The target is a DUF2922 domain-containing protein from Lactobacillus.

Target sequence: MAKKVLKLNFKNQKDKIKTITIANPKEGLSKEVVQGAMAKIVAAKAFSKEEVELYTSVDSAKYYTTQSDEIFDAE

Starting nanobody, numbered sequentially along its chain: QVQLQESGGGLVQAGGSLRLSCAASGSIDSMFLIGWYRQAPGKQRELVAAILPDGSILYANSVKGRFTISRDNAANTVYLQMNSLKPEDTAVYYCNVLGYTSSRSGGDYWGQGTQVTVSS

This is the structural model for those sequences.
């Protein structure tokens, strides 16, 4: 069965990618909803680790699908 | 068309606890982002905690380990358990939901706020 996640990619204060991964996301989310949520997280300016802000700007958001097809299962 | 009403605020001594509630008129199970914000006098409103659609949770660093956000979908209610309260937690606390609607704001709804005051 396919597994689908939503990856919200941000840049941190050091311009490195930081990702929030949402398991079992609702399908068909609009750009406006996703961008709005990410903008709220960026505007919060409340997430830092060792004095580095984790979510300073929005980079991208994407659905990511992984599929596995079973060949056999050893009983 | 979602209406939110916060309750549970009040005056509490430093080190004390409060539990905030946010009752919603619509299903919170259909919301993309559910959160608590706070605004202290003269400061901008800041995110405290948020629930994402899969139940994963974000906490602001200033409250990690002290605050717990949760929801009860059957009661259409969101909670914020606040422990080990400090004077700097003093603020008006707002409930916020961002829905899956196709509107310009994506159905961005706010409550009227509940005051939390932490005395030393």
């Amino acid at each position: 069965m396919a597994k689908k996640v939503l990856k919200l990619n941000f840049k941190n204060q050091k311009d490195k990618i930081k990702t929030i991964t949402i398991a079992n996301p609702k399908e068909g989310l609009s750009k406006e909803v996703v961008q709005g949520a990410m903008a709220k997280i960026v505007a919060a300016k409340a997430f830092s680790k060792e004095e580095v802000e984790l979510y300073t700007s929005v980079d991208s958001a994407k659905y990511y699908t992984t599929q596995s097809d079973e060949i056999f299962d050893a009983e | 068309q979602v209406q939110l009403q916060e309750s549970g605020g009040g005056l509490v001594q430093a080190g004390g606890s409060l539990r905030l509630s946010c009752a919603a008129s619509g299903s919170i199970d259909s919301m993309f982002l559910i959160g608590w914000y706070r605004q202290a006098p003269g400061k901008q409103r800041e995110l405290v905690a948020a629930i994402l659609p899969d139940g994963s949770i974000l906490y602001a660093n200033s409250v990690k380990g002290r605050f717990t956000i949760s929801r009860d979908n059957a009661a259409n209610t969101v909670y914020l358990q606040m422990n080990s309260l400090k004077p700097e937690d003093t603020a008006v606390y707002y409930c916020n939901v961002l829905g899956y609607t196709s509107s310009r704001s994506g159905g961005d709804y706010w409550g009227q706020g509940t005051q939390v005051t932490v005395s030393s």

All structures and binding outcomes here are computer predictions, not measurements.

The first trial puts aspartate in place of the binder's Leu33, in CDR1. The starting design has no reliable pose on the target, so the leucine has no known partners. The mutation is expected to lower affinity. The pose stays uncertain and no contact explains the loss, though a charge may be unwelcome at this hydrophobic position. The start remains the working design.

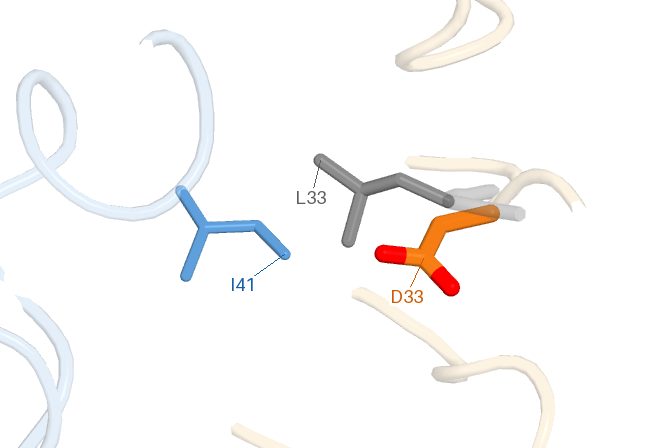
Aspartate in place of Leu33 near target Ile41, with the old binder laid onto the new pose, the old side chain gray, the new one orange and target residues blue. The close-ups each come from a single predicted structure, whose polar contacts are dashed; the text counts only contacts that most of the models share.

Next, serine goes in place of both Asp54 in CDR2 and Gly99 in CDR3, neither of which has defined contacts. Predicted affinity is maintained. Removing a charge and adding a small side chain leaves the docking unresolved, and the pair is dropped.

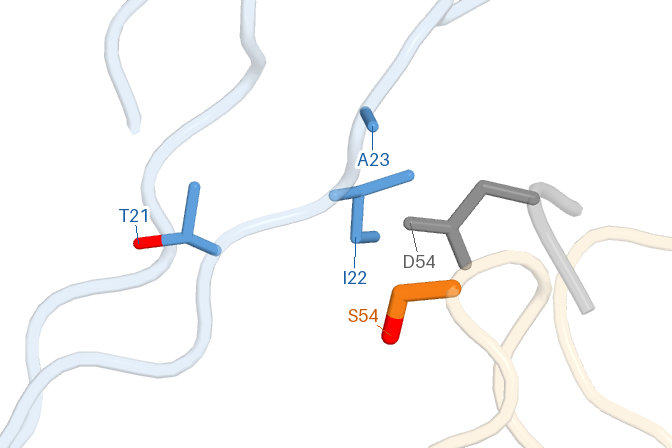
Serine in place of Asp54, beside target Thr21, Ile22 and Ala23.

Arg104, in CDR3, also has no assigned partner. Applied to the working design, lysine in its place is binding-neutral in the model. The swap conserves the positive charge, produces no credible pose and is not kept.

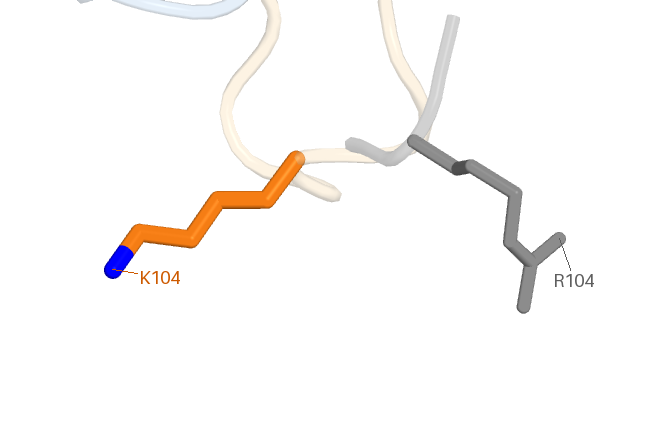
Lysine in place of Arg104, with the old binder laid onto the new pose and no target residue close enough to draw.

The following variant has arginine in place of Gly99, whose position against the target is still unknown. Its computed binding is on par with that of the working design. The long, charged side chain finds no dependable partner, so glycine stays.

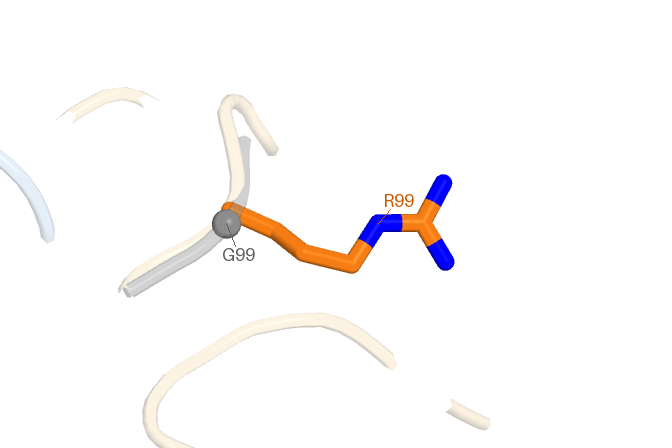
Arginine in place of Gly99, with no target residue in range.

Tryptophan in place of Tyr100, another CDR3 residue without established contacts, is probably a neutral change. The larger ring does not settle the nanobody on the target, and tyrosine is retained.

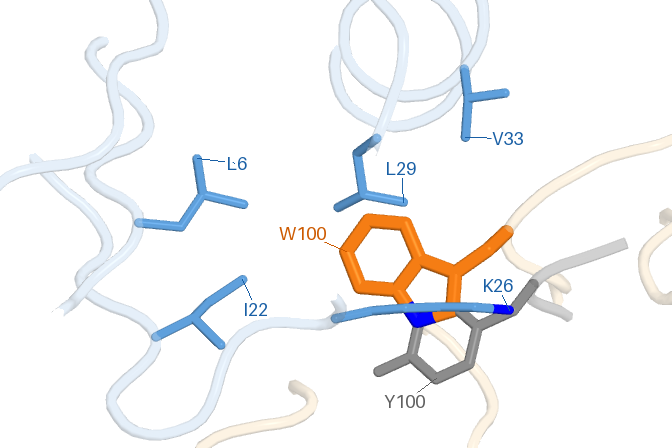
Tryptophan in place of Tyr100 near target Leu6, Ile22, Lys26, Leu29 and Val33, with the old binder laid onto the new pose.

Then comes asparagine in place of the still unplaced Gly99. This variant and the working design are predicted to bind alike. The amide could donate or accept hydrogen bonds, but no trustworthy pose emerges, and it is set aside.

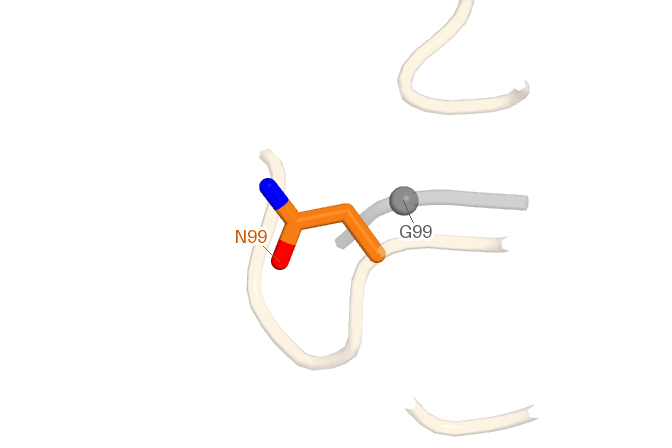
Asparagine in place of Gly99, with no target residue close enough to show.

Leucine in place of Asp54 is tried with tyrosine in place of Gly99, again with no known contacts to lose. Together they are expected to leave affinity intact. This time the model does place the binder, with Leu54 against the target's Ala23 and Asn24 and Tyr99 grazing its Val33. These contacts may be too superficial to help, and neither mutation is carried forward.

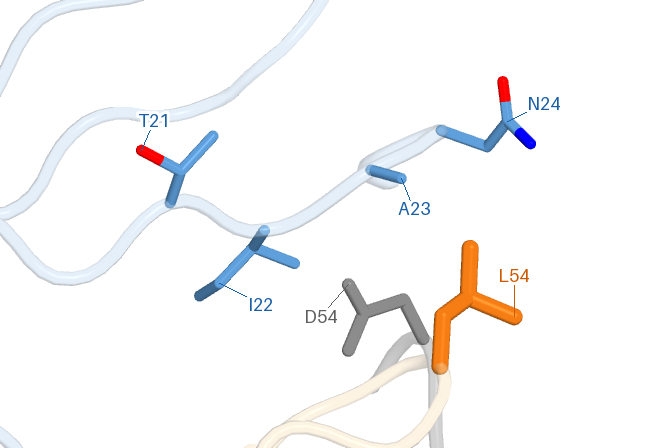
Leucine in place of Asp54, beside target Thr21, Ile22, Ala23 and Asn24.

Another trial combines asparagine in place of Leu33 with methionine in place of Leu52, in CDR2. Neither leucine has a defined partner. Predicted affinity worsens, the pose is unreliable and the pair is discarded. Both losses so far involve a polar residue at position 33, which hints that it should stay hydrophobic, but the methionine could also be responsible here.

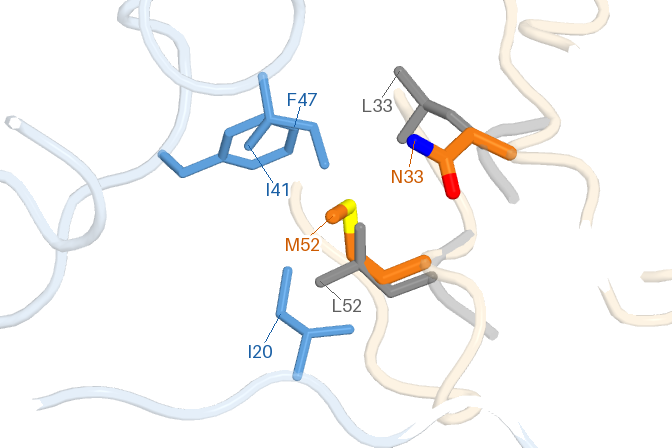
Methionine in place of Leu52 and asparagine in place of Leu33 near target Ile20, Ile41 and Phe47, with the old binder laid onto the new pose.

Back at Gly99, still without assigned contacts, aspartate in its place is computed to be binding-neutral. The docking remains uncertain and glycine stays. Positive, negative and uncharged side chains have all made little difference here, though that says little about what a well-seated binder would tolerate.

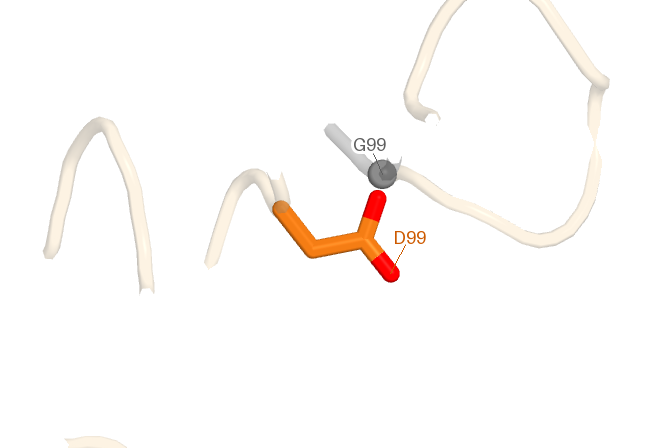
Aspartate in place of Gly99, with no target residue nearby.

The next variant carries phenylalanine in place of Leu52, which has no established contacts. Its predicted binding is far stronger than that of the working design. The nanobody now has a well-defined pose, with Phe52 resting on the target's strand residues Leu8, Ile20 and Ile22 and on Ile41 of a helix. The broad, rigid ring probably fills a hydrophobic space between strands and helix that leucine cannot span. Since this is the only mutation, it earns the credit, and the variant becomes the working design.

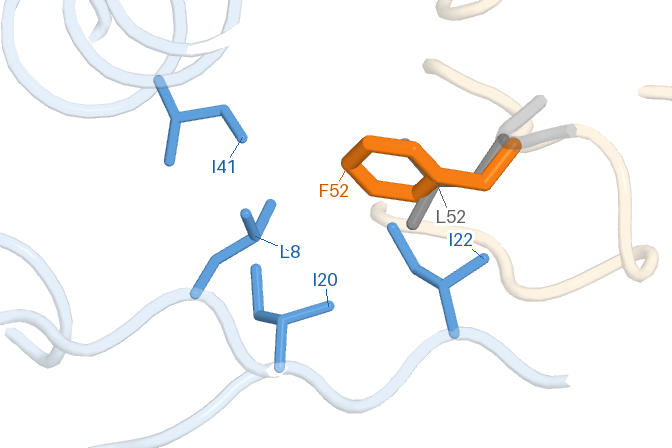
Phenylalanine in place of Leu52, among target Leu8, Ile20, Ile22 and Ile41.

In this pose the binder's Tyr100 lies against Lys26 and Leu29 in a target loop. Alanine in place of Tyr100 is probably a neutral change. Ala100 only brushes the target's Val33. Elsewhere, the binder's Leu98 shifts from Val33 to Lys40, while its Leu58 and Asn61 stop packing against the target's Tyr55 and Ser48, respectively. The tyrosine ring seems dispensable, but removing it brings no predicted gain, so the working design stands.

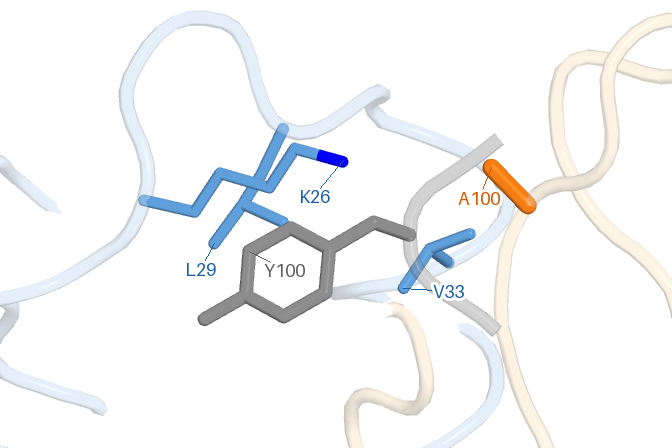
Alanine in place of Tyr100, near target Lys26, Leu29 and Val33.

Aspartate in place of that same Tyr100 is then paired with glycine in place of Ser103, a CDR3 residue with no persistent target contact. Against the working design, the variant is predicted to bind more tightly. Asp100 hydrogen-bonds to both the backbone and the side chain of the target's Ser30 and packs against Val33, while Gly103 has no lasting contact. The binder's Phe32 also gains target Val34, and its Leu98 gains Lys40. In exchange, the same packing by Leu58 and Asn61 is lost, along with a hydrogen bond from binder Asn96 to Lys40.

Ser30 sits just ahead of a helix, where a short carboxylate is well suited to accept hydrogen bonds that alanine cannot. That is a plausible source of the gain, but the glycine may help by changing how the loop bends, and no trial separates the two. Both enter the working design.

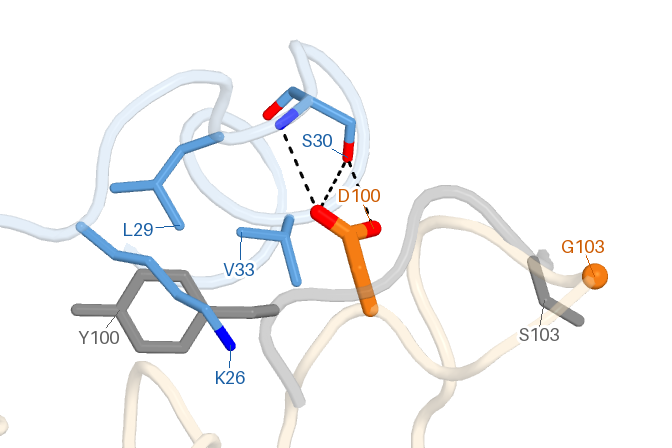
Aspartate in place of Tyr100 and glycine in place of Ser103, with target Lys26, Leu29, Ser30 and Val33.

The next trial puts leucine in place of Phe32, in CDR1, and glutamate in place of Asp54. Phe32 nestles among the target's Leu6, Leu8, Ile22, Leu29, Val33, Val34 and Ala37. Asp54 lies against its Ile22 and Ala23 and hydrogen-bonds to the Ala23 backbone. The pair is expected to lower affinity sharply. Leu32 keeps the helix contacts but no longer reaches Leu6, Leu8, Ile22 or Leu29, and Glu54 keeps its packing but loses the hydrogen bond. New contacts to target Lys40 from the binder's Leu33 and Asn96 do not make up for this. An underfilled pocket and an overlong acid could both contribute, and the pair is rejected.

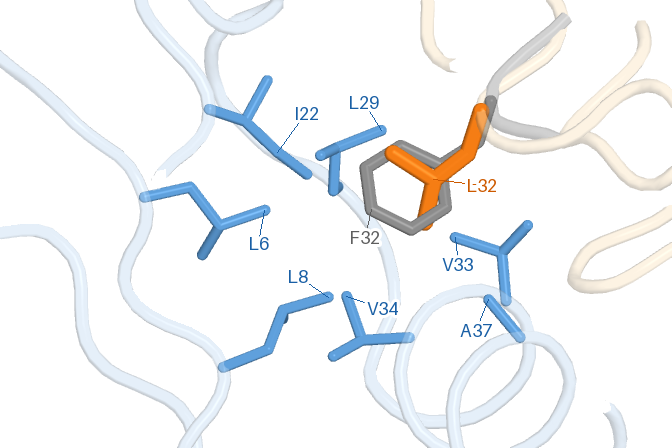
Leucine in place of Phe32, among target Leu6, Leu8, Ile22, Leu29, Val33, Val34 and Ala37.

Glycine in place of Asp54 then tests that residue's packing and backbone hydrogen bond alone. Predicted affinity worsens. Gly54 makes only glancing contact with the target's Ala23, although the binder's Leu58 regains target Tyr55. The aspartate's grip on this strand therefore seems to matter, and it stays. Serine and leucine were probably tolerated here earlier because, before Phe52, there was no settled interface to disturb.

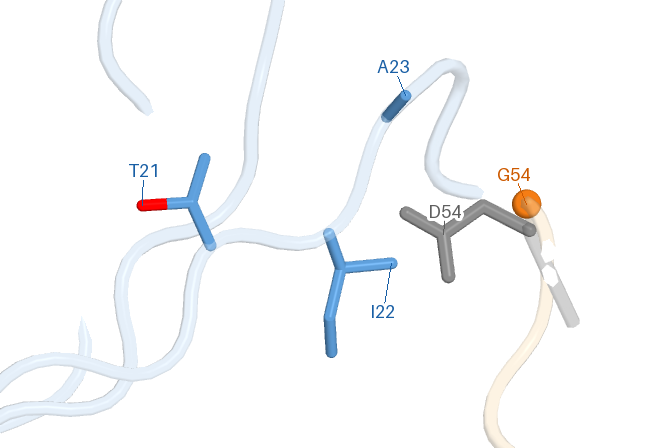
Glycine in place of Asp54, beside target Thr21, Ile22 and Ala23.

Ile28, in CDR1, makes no consistent contact with the target. Leucine in its place is modelled as binding-neutral. Leu28 is equally uninvolved, which probably explains the result, even though the backbone of the neighbouring Asp29 gains a hydrogen bond to the target's Lys26. Isoleucine is kept.

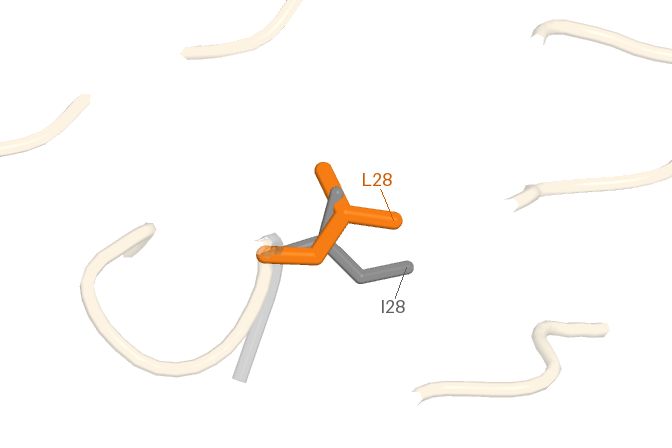
Leucine in place of Ile28, with no target residue within reach.

Another variant has arginine in place of Leu58, in CDR2, and alanine in place of Gly99. Leu58 sits against the target's Ile20, Ile41 and Phe47, while Gly99 just skims its Val33. Computed binding is far weaker than that of the working design. The model can no longer place the nanobody reliably, and both mutations are dropped. Forcing a charge into that hydrophobic patch is the likelier cause, but alanine is not cleared, since the earlier changes at position 99 were all made before the pose had settled.

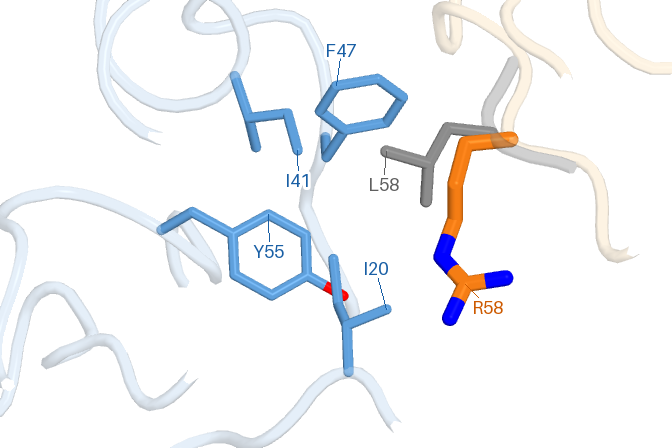
Arginine in place of Leu58, near target Ile20, Ile41, Phe47 and Tyr55.

Ser56, in CDR2, lightly touches the target's Thr21. Threonine in its place is probably a neutral change. Thr56 brushes both Ile20 and Thr21, apparently too faintly for the added methyl group to matter, and serine stays.

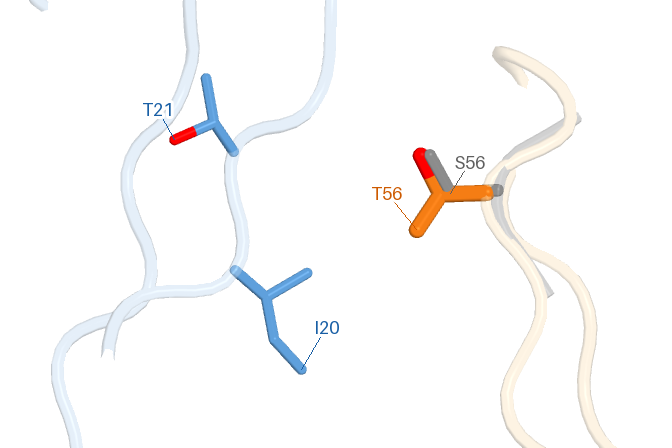
Threonine in place of Ser56, beside target Ile20 and Thr21.

The best design overall has phenylalanine in place of Leu52, aspartate in place of Tyr100 and glycine in place of Ser103. It is predicted to bind far better than the start, through a confidently modelled interface.

Final sequence: QVQLQESGGGLVQAGGSLRLSCAASGSIDSMFLIGWYRQAPGKQRELVAAIFPDGSILYANSVKGRFTISRDNAANTVYLQMNSLKPEDTAVYYCNVLGDTSGRSGGDYWGQGTQVTVSS

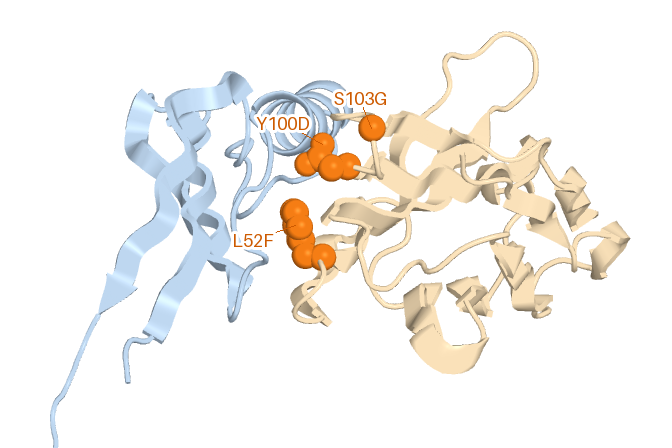
The whole final complex, with the target pale blue, the binder pale orange and the side chains that differ from the start as orange spheres.

Above all, the predictions favor filling the hydrophobic surface between this target's strands and helix. The binder's position 52 wants an aromatic ring against target Leu8, Ile20, Ile22 and Ile41. Phe32 covers the adjoining pocket from Leu6 to Ala37, and Leu58 covers Ile20, Ile41 and Phe47, although each was changed only alongside another residue. The binder's Leu33, Leu98 and framework Leu47 extend this packing along the helix.

Around that core, the model favors short polar side chains: Asp54 at the backbone of target Ala23 and, less certainly, Asp100 at Ser30, accompanied by Gly103. The binder's Asn61 also hydrogen-bonds to target Ala46 and Ser48, and its Asp108 forms a salt bridge with Lys40, though neither was tested by mutation. Conservative swaps at binder positions 28 and 56 offer little. The changes to avoid, on these predictions, are polar or charged residues at 33 and 58, a smaller side chain at 32, and anything at 54 that gives up the backbone hydrogen bond.